Researcher: The target is a TniQ family protein from Hyphomicrobiales: MPKQHLPEMEISARQLPVRLAPCPDELLSSWIIRHAAFYAIPPLAMLRYCLPEVRSLRTADLDLTEGQIIQIARMFWIDPATARGMTFSNILQSLRRLIASQPRQLCCGCRRTVHRSDIVLRSQFLGWRITCQLCGNLLHSIGANNRPSPFSRYHRAALIGERILDDEAEHGIKNWVSPSEIARLLLMRRIPRFSPIITNHHAIECSAQSFPISMTS

The starting design is a 66-residue minibinder: MAEEEIEKVKNKMLSAVDDYKSGKISDDEVVHKLVDNKKNLAKLFKKYGLPEEELSEIIDEILDKL

A model of the two together, with the target as the first chain:
Amino acid sequence: MPKQHLPEMEISARQLPVRLAPCPDELLSSWIIRHAAFYAIPPLAMLRYCLPEVRSLRTADLDLTEGQIIQIARMFWIDPATARGMTFSNILQSLRRLIASQPRQLCCGCRRTVHRSDIVLRSQFLGWRITCQLCGNLLHSIGANNRPSPFSRYHRAALIGERILDDEAEHGIKNWVSPSEIARLLLMRRIPRFSPIITNHHAIECSAQSFPISMTS
Amino acid sequence: MAEEEIEKVKNKMLSAVDDYKSGKISDDEVVHKLVDNKKNLAKLFKKYGLPEEELSEIIDEILDKL
């Protein structure tokens, strides 16, 4: 039997009778999809219930207004800061080009340890991240083989570059001591295609290989 | 000729480093120029069947100047 029914009422009065706890670093669309499964409705129906003006789950991750973030926070009984932190909406414009359109990397340790294939993390989309925010292990590129790469020797510099870009992206702190670590990070990993036109994230193509490490089919 | 095409892209990357050091372009700009041209070198190496180790040596040489 279904566990709960979504109440039909005005959007401003909507609160979920049951909310699932977000996982640290979980992406908002992942959280919405988990609720869709809990309420036994399609993901887009859940999205329309939560955010009737938002046309796609990807738009919910990238382009929520502050009012829409507050609406999610109210509906799910969480702080607006927590809701905002589940999205990419605060990522600086210069770094949004490094946000993939689909998950391009996985933490193999967290998948095995958490046993939850239904949770999708923000780190799976962020082109400057090479470590899992939950366990610290190296993120594995989806579809990559295990062939050695001479660029893997950049790993230590890339870890420094990851921290520098993460501070910039998440906290607005640009403290590049030099471009060397950033260059090694991005040269080690494949950089998504940059587009000067920002219409919606469905139109922005990260390359089929978002990582500089060899990927095989 | 493979050597000419590779040298042309390598020289674009070295010019970007020189421009950065002289203040003509920013740290963001030099990084993006290096990444774009590394993609071009990688395509040439694939086209000519050249080993990835040689690509990495060229990239190291350029980054040592940065």

Where do they meet?

Modeller: Binder helices 2 and 3 cover a hydrophobic patch that includes the target's F151, W176, P179, I182, L186 and L187. Around it lie the basic target residues R97, R153, K174, R184 and R190. Every structure and effect on binding described here comes from computation, not experiment.

Researcher: With the starting design as the reference, what do V31I, L63S and L66Y do?

Modeller: They come out far behind in the prediction. In the reference, binder V31 nestles among target W176, P179, I182 and A183, binder L63 meets target Y154, R184 and L187, and the terminal L66 touches target P179. The variant cannot be placed reliably, so crowding at 31 and lost hydrophobic contact at 63 are only possibilities.

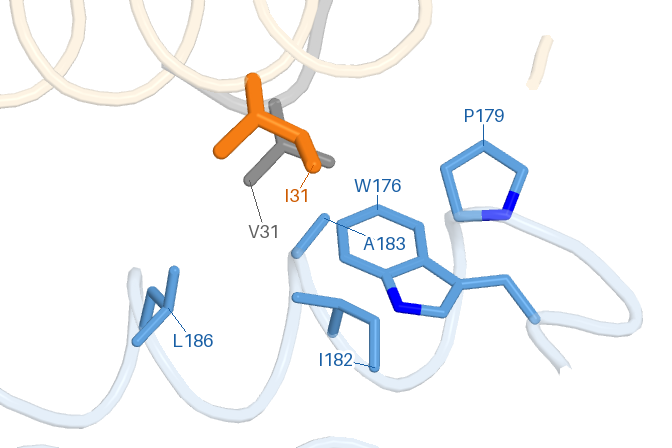
V31I laid onto the reference pose near target W176, P179 and I182, with the old side chain gray, the new one orange and target residues blue. The close-ups each come from a single predicted structure, whose polar contacts are dashed; the discussion ignores those that don't recur across predictions.

Researcher: What about V30I, L55I and L66A?

Modeller: Binding is much less likely, by the model. Binder V30 and L66 normally rest against target P179, and binder L55 against target F151. All three stay hydrophobic, which suggests shape matters, but no dependable pose emerges to show how.

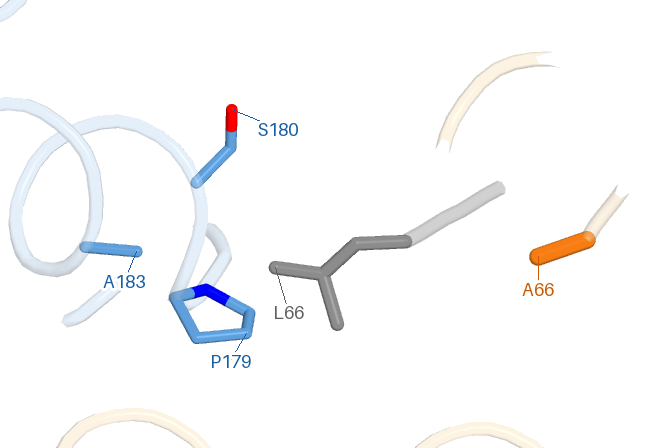
L66A laid onto the reference pose near target P179, S180 and A183.

Researcher: And K39E, in helix 2?

Modeller: The predicted effect is positive, and this becomes the reference. The lysine has no steady partner, while the glutamate grazes target R190 and I191. Replacing a positive charge with a negative one near an arginine plausibly helps. Binder E52 also gains contact with target F151.

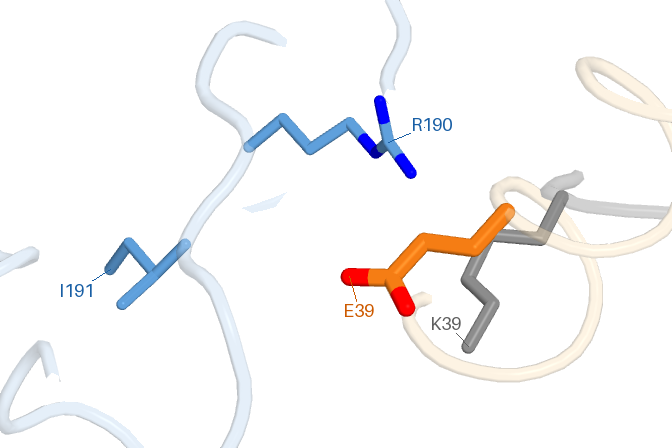
K39E beside target R190 and I191.

Researcher: How does E52Q fare in helix 3?

Modeller: It falls behind in the prediction. The glutamate lies against target P150 and F151, whereas glutamine keeps only P150. Contacts elsewhere also go, including binder K38's hydrogen bond to the backbone of target L187, so the cost may be spread across the interface.

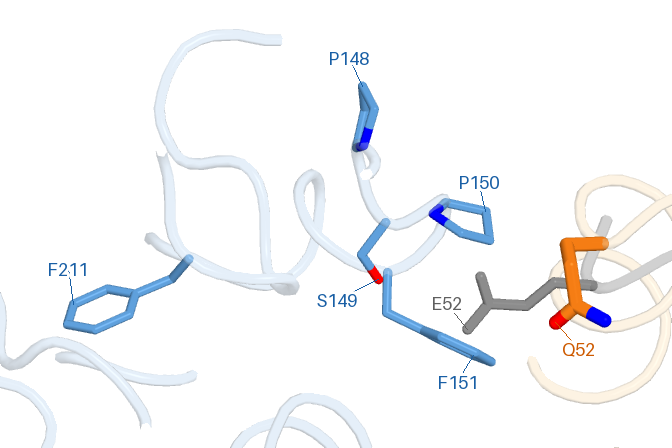
E52Q with target P150, F151 and their neighbours.

Researcher: Suppose the step is D28V, K38L and E52F.

Modeller: The predicted effect is strongly negative. Valine at 28 keeps target W176 but loses the salt bridge to K174. Leucine at 38 still touches target L187, but gives up F151 and the backbone hydrogen bond. Phenylalanine at 52 leaves target P150 and F151 without finding a steady partner. A new salt bridge from binder E39 to target R190 apparently cannot compensate.

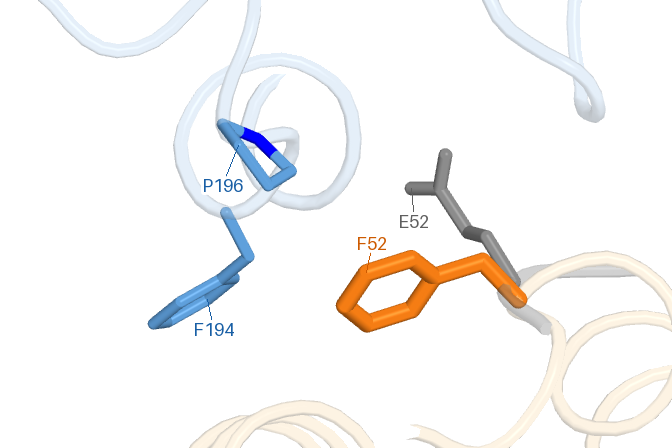
E52F near target F194 and P196, with the old binder laid onto the new pose.

Researcher: What happens with Y20H, K38G and S56G?

Modeller: The prediction is about level, so the reference stays. Position 20 loosens against target P179, and the glycines lose the hydrogen bonds from 38 to target L187 and from 56 to target R153. The binder shifts, bringing its V35 and E39 against target R190 and its A42 against I191. Those gains may offset the losses.

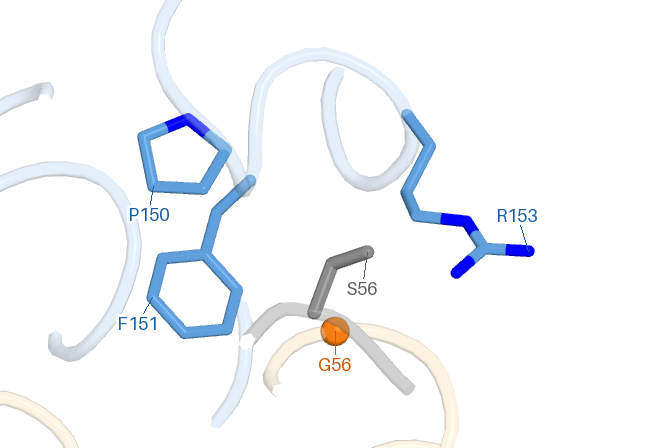
S56G beside target P150, F151 and R153.

Researcher: And D28V alone?

Modeller: By the model, it is less likely to bind. Valine preserves contact with target W176 and removes a negative charge near target E168, but sacrifices the salt bridge to K174. That pairing seems worth more than the relief from repulsion, although contacts elsewhere are lost too.

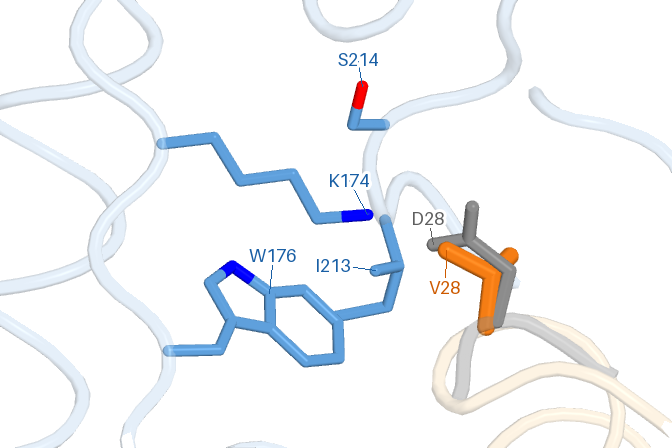
D28V near target K174 and W176, with the old binder laid onto the new pose.

Researcher: What comes of A42I, E52I and L63W?

Modeller: That step lands far behind in the prediction, with no trustworthy pose. In the reference, binder A42 has no steady contact, E52 meets target P150 and F151, and L63 sits by target Y154 and R184. Tryptophan may be too bulky there, but its effect is not isolated.

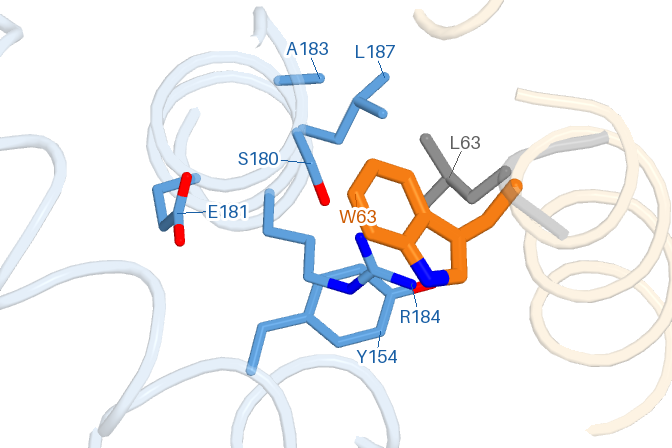
L63W laid onto the reference pose among target Y154, R184 and L187.

Researcher: How about H32K, in helix 2?

Modeller: It has a large negative predicted effect. Histidine lies against target R97 and hydrogen-bonds to it. Lysine stays in contact but loses that bond and puts a positive charge beside the arginine, so repulsion is a likely cause.

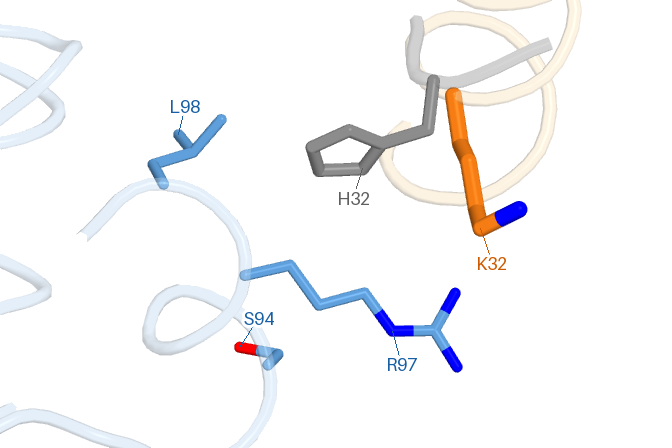
H32K beside target S94, R97 and L98.

Researcher: What do H32F, K38A and E52Q do together?

Modeller: They come out ahead in the prediction and join K39E in the reference. Phenylalanine gives up the hydrogen bond to target R97 but keeps the contact and reaches the hydrophobic L98 and L186. Alanine at 38 loses lysine's hydrogen bond and only brushes target L187 and I191. Glutamine at 52 keeps target P150 and trades F151 for F194. Binder K46 also meets F194, and binder E39 forms a salt bridge with target R190. The ring's wider coverage is a plausible explanation, given that E52Q alone falls behind, but the credit belongs to the combination.

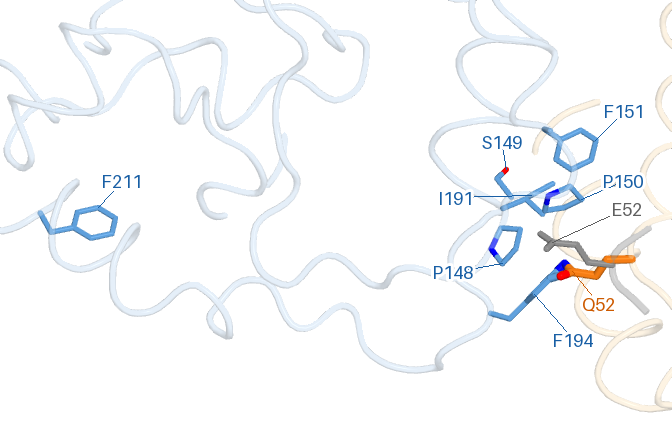
E52Q with target P150, F151, I191 and F194.

Researcher: From there, what about V35Y, D36F and A42L?

Modeller: The model makes binding much less likely and cannot settle on a placement. In the reference, binder V35 fits against target L186, L187 and R190, D36 pairs with target R97, and A42 skims target I191 and F194. Three larger side chains could crowd this face, and phenylalanine cannot make aspartate's salt bridge.

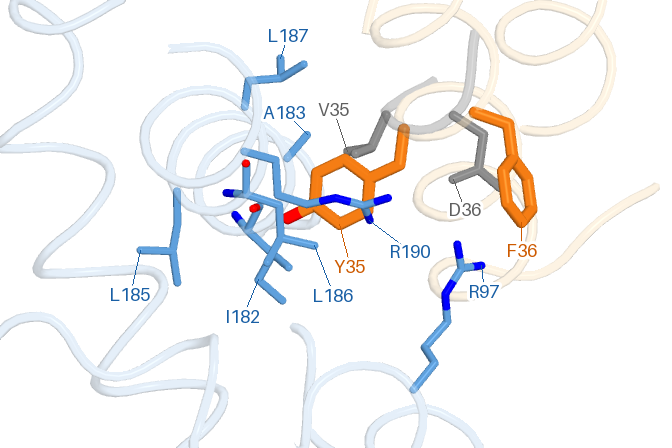
V35Y and D36F laid onto the reference pose near target R97, L186, L187 and R190.

Researcher: And L66H, at the binder's tail?

Modeller: It drops far behind in the prediction. Leucine touches target S180 in this reference, while histidine holds no steady contact. Binder D28 also loses its salt bridge to target K174. The leucine may help seat the binder, though its modest contact hardly explains so large an effect.

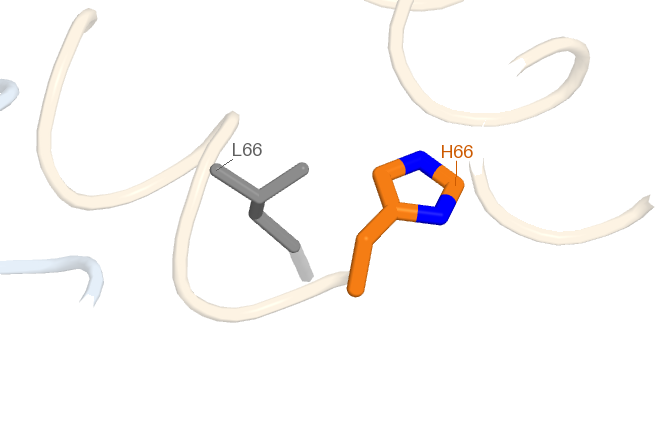
L66H, with the old binder laid onto the new pose and no target residue close enough to draw.

Researcher: How do V31I, F32L and K46D fare?

Modeller: Their predicted effect is strongly negative. Isoleucine at 31 loses target A183, leucine at 32 keeps R97 but loses L98 and L186, and aspartate at 46 leaves F194 for a faint contact with target R147. Thinner hydrophobic coverage probably outweighs the gains, which include a salt bridge from binder D60 to target R184.

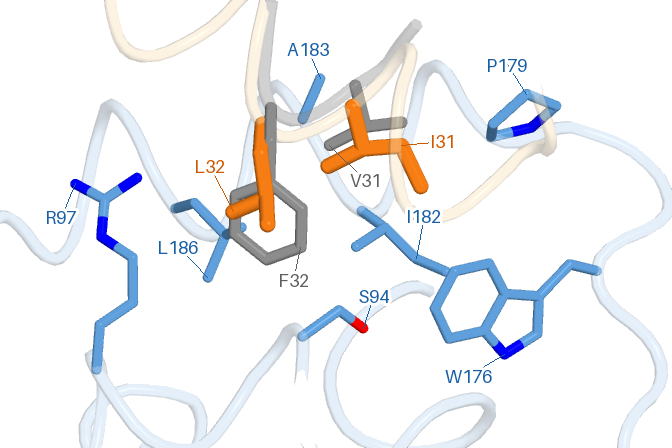
V31I and F32L near target R97, W176, A183 and L186.

Researcher: What about F32G, D60N and D64F?

Modeller: Binding becomes far less likely, by the model, and the pose is unresolved. Glycine removes the ring that covers target R97, L98 and L186. The other mutations remove helix 3 charges that pair with target R153 and R184. Any of these losses could contribute.

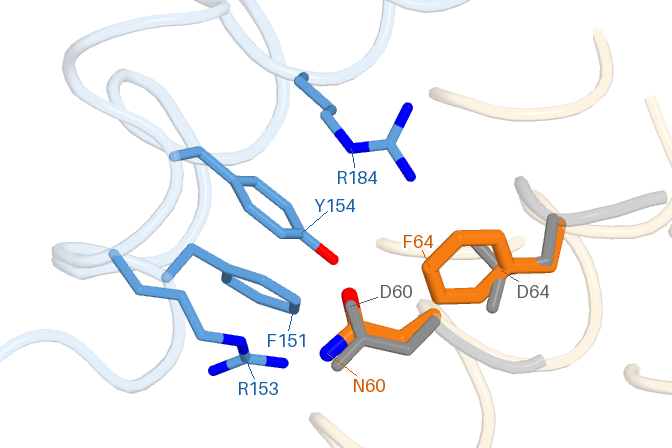
D60N and D64F laid onto the reference pose near target R153, Y154 and R184.

Researcher: And L55E, in helix 3?

Modeller: It comes out behind in the prediction. Both side chains contact target F151, but a carboxylate is probably a poorer partner for that ring than leucine. Binder D36 and E39 also lose their salt bridges to target R97 and R190.

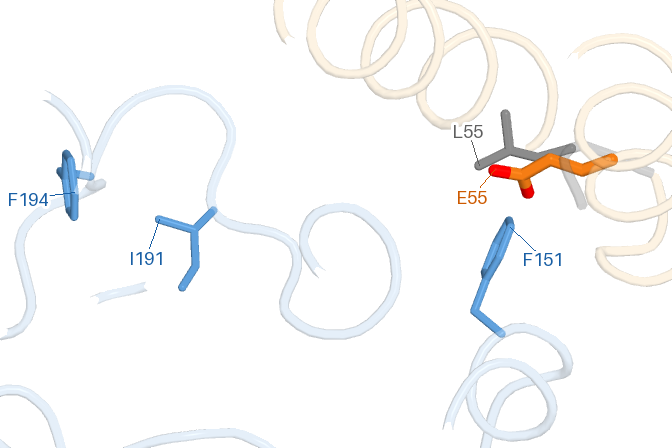
L55E with target F151, I191 and F194.

Researcher: Which design is best overall?

Modeller: The one carrying H32F, K38A, K39E and E52Q, which is far ahead of the start in the prediction and has a confidently modelled interface: MAEEEIEKVKNKMLSAVDDYKSGKISDDEVVFKLVDNAENLAKLFKKYGLPQEELSEIIDEILDKL

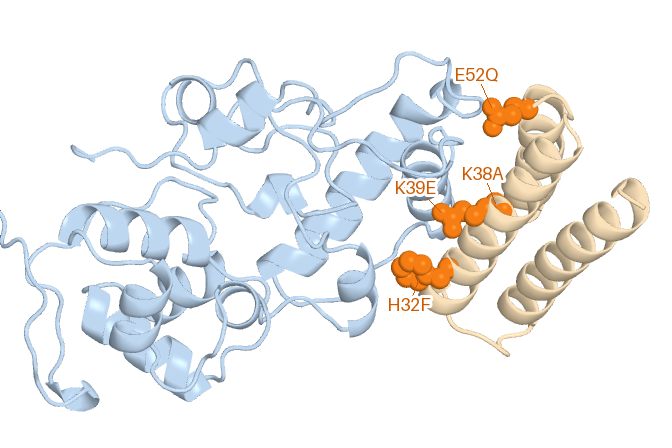
The final complex, with the target pale blue, the binder pale orange and side chains that differ from the start as orange spheres.

Researcher: What does this target want from a binder?

Modeller: The predictions favor a closely fitted hydrophobic centre with acidic edges. Binder V31 and V35 cover the target surface from W176 to R190, an aromatic ring at 32 reaches L98 and L186, and binder L55 and I59 meet F151. Leucines at 63 and 66 continue the contact toward the tail, while binder K46 and Q52 reach target F194. Position 38 can be small, at least alongside other mutations.

Around that centre, acids at binder 27 and 28 pair with target K174, 36 with R97, 39 with R190, 60 with R153 and 64 with R184. Single mutations support those at 28 and 39, and argue against lysine at 32, glutamate at 55, histidine at 66 and E52Q on its own. Larger side chains at 31, 35 and 63 also look unfavorable in the predictions, though that evidence comes only from combined mutations.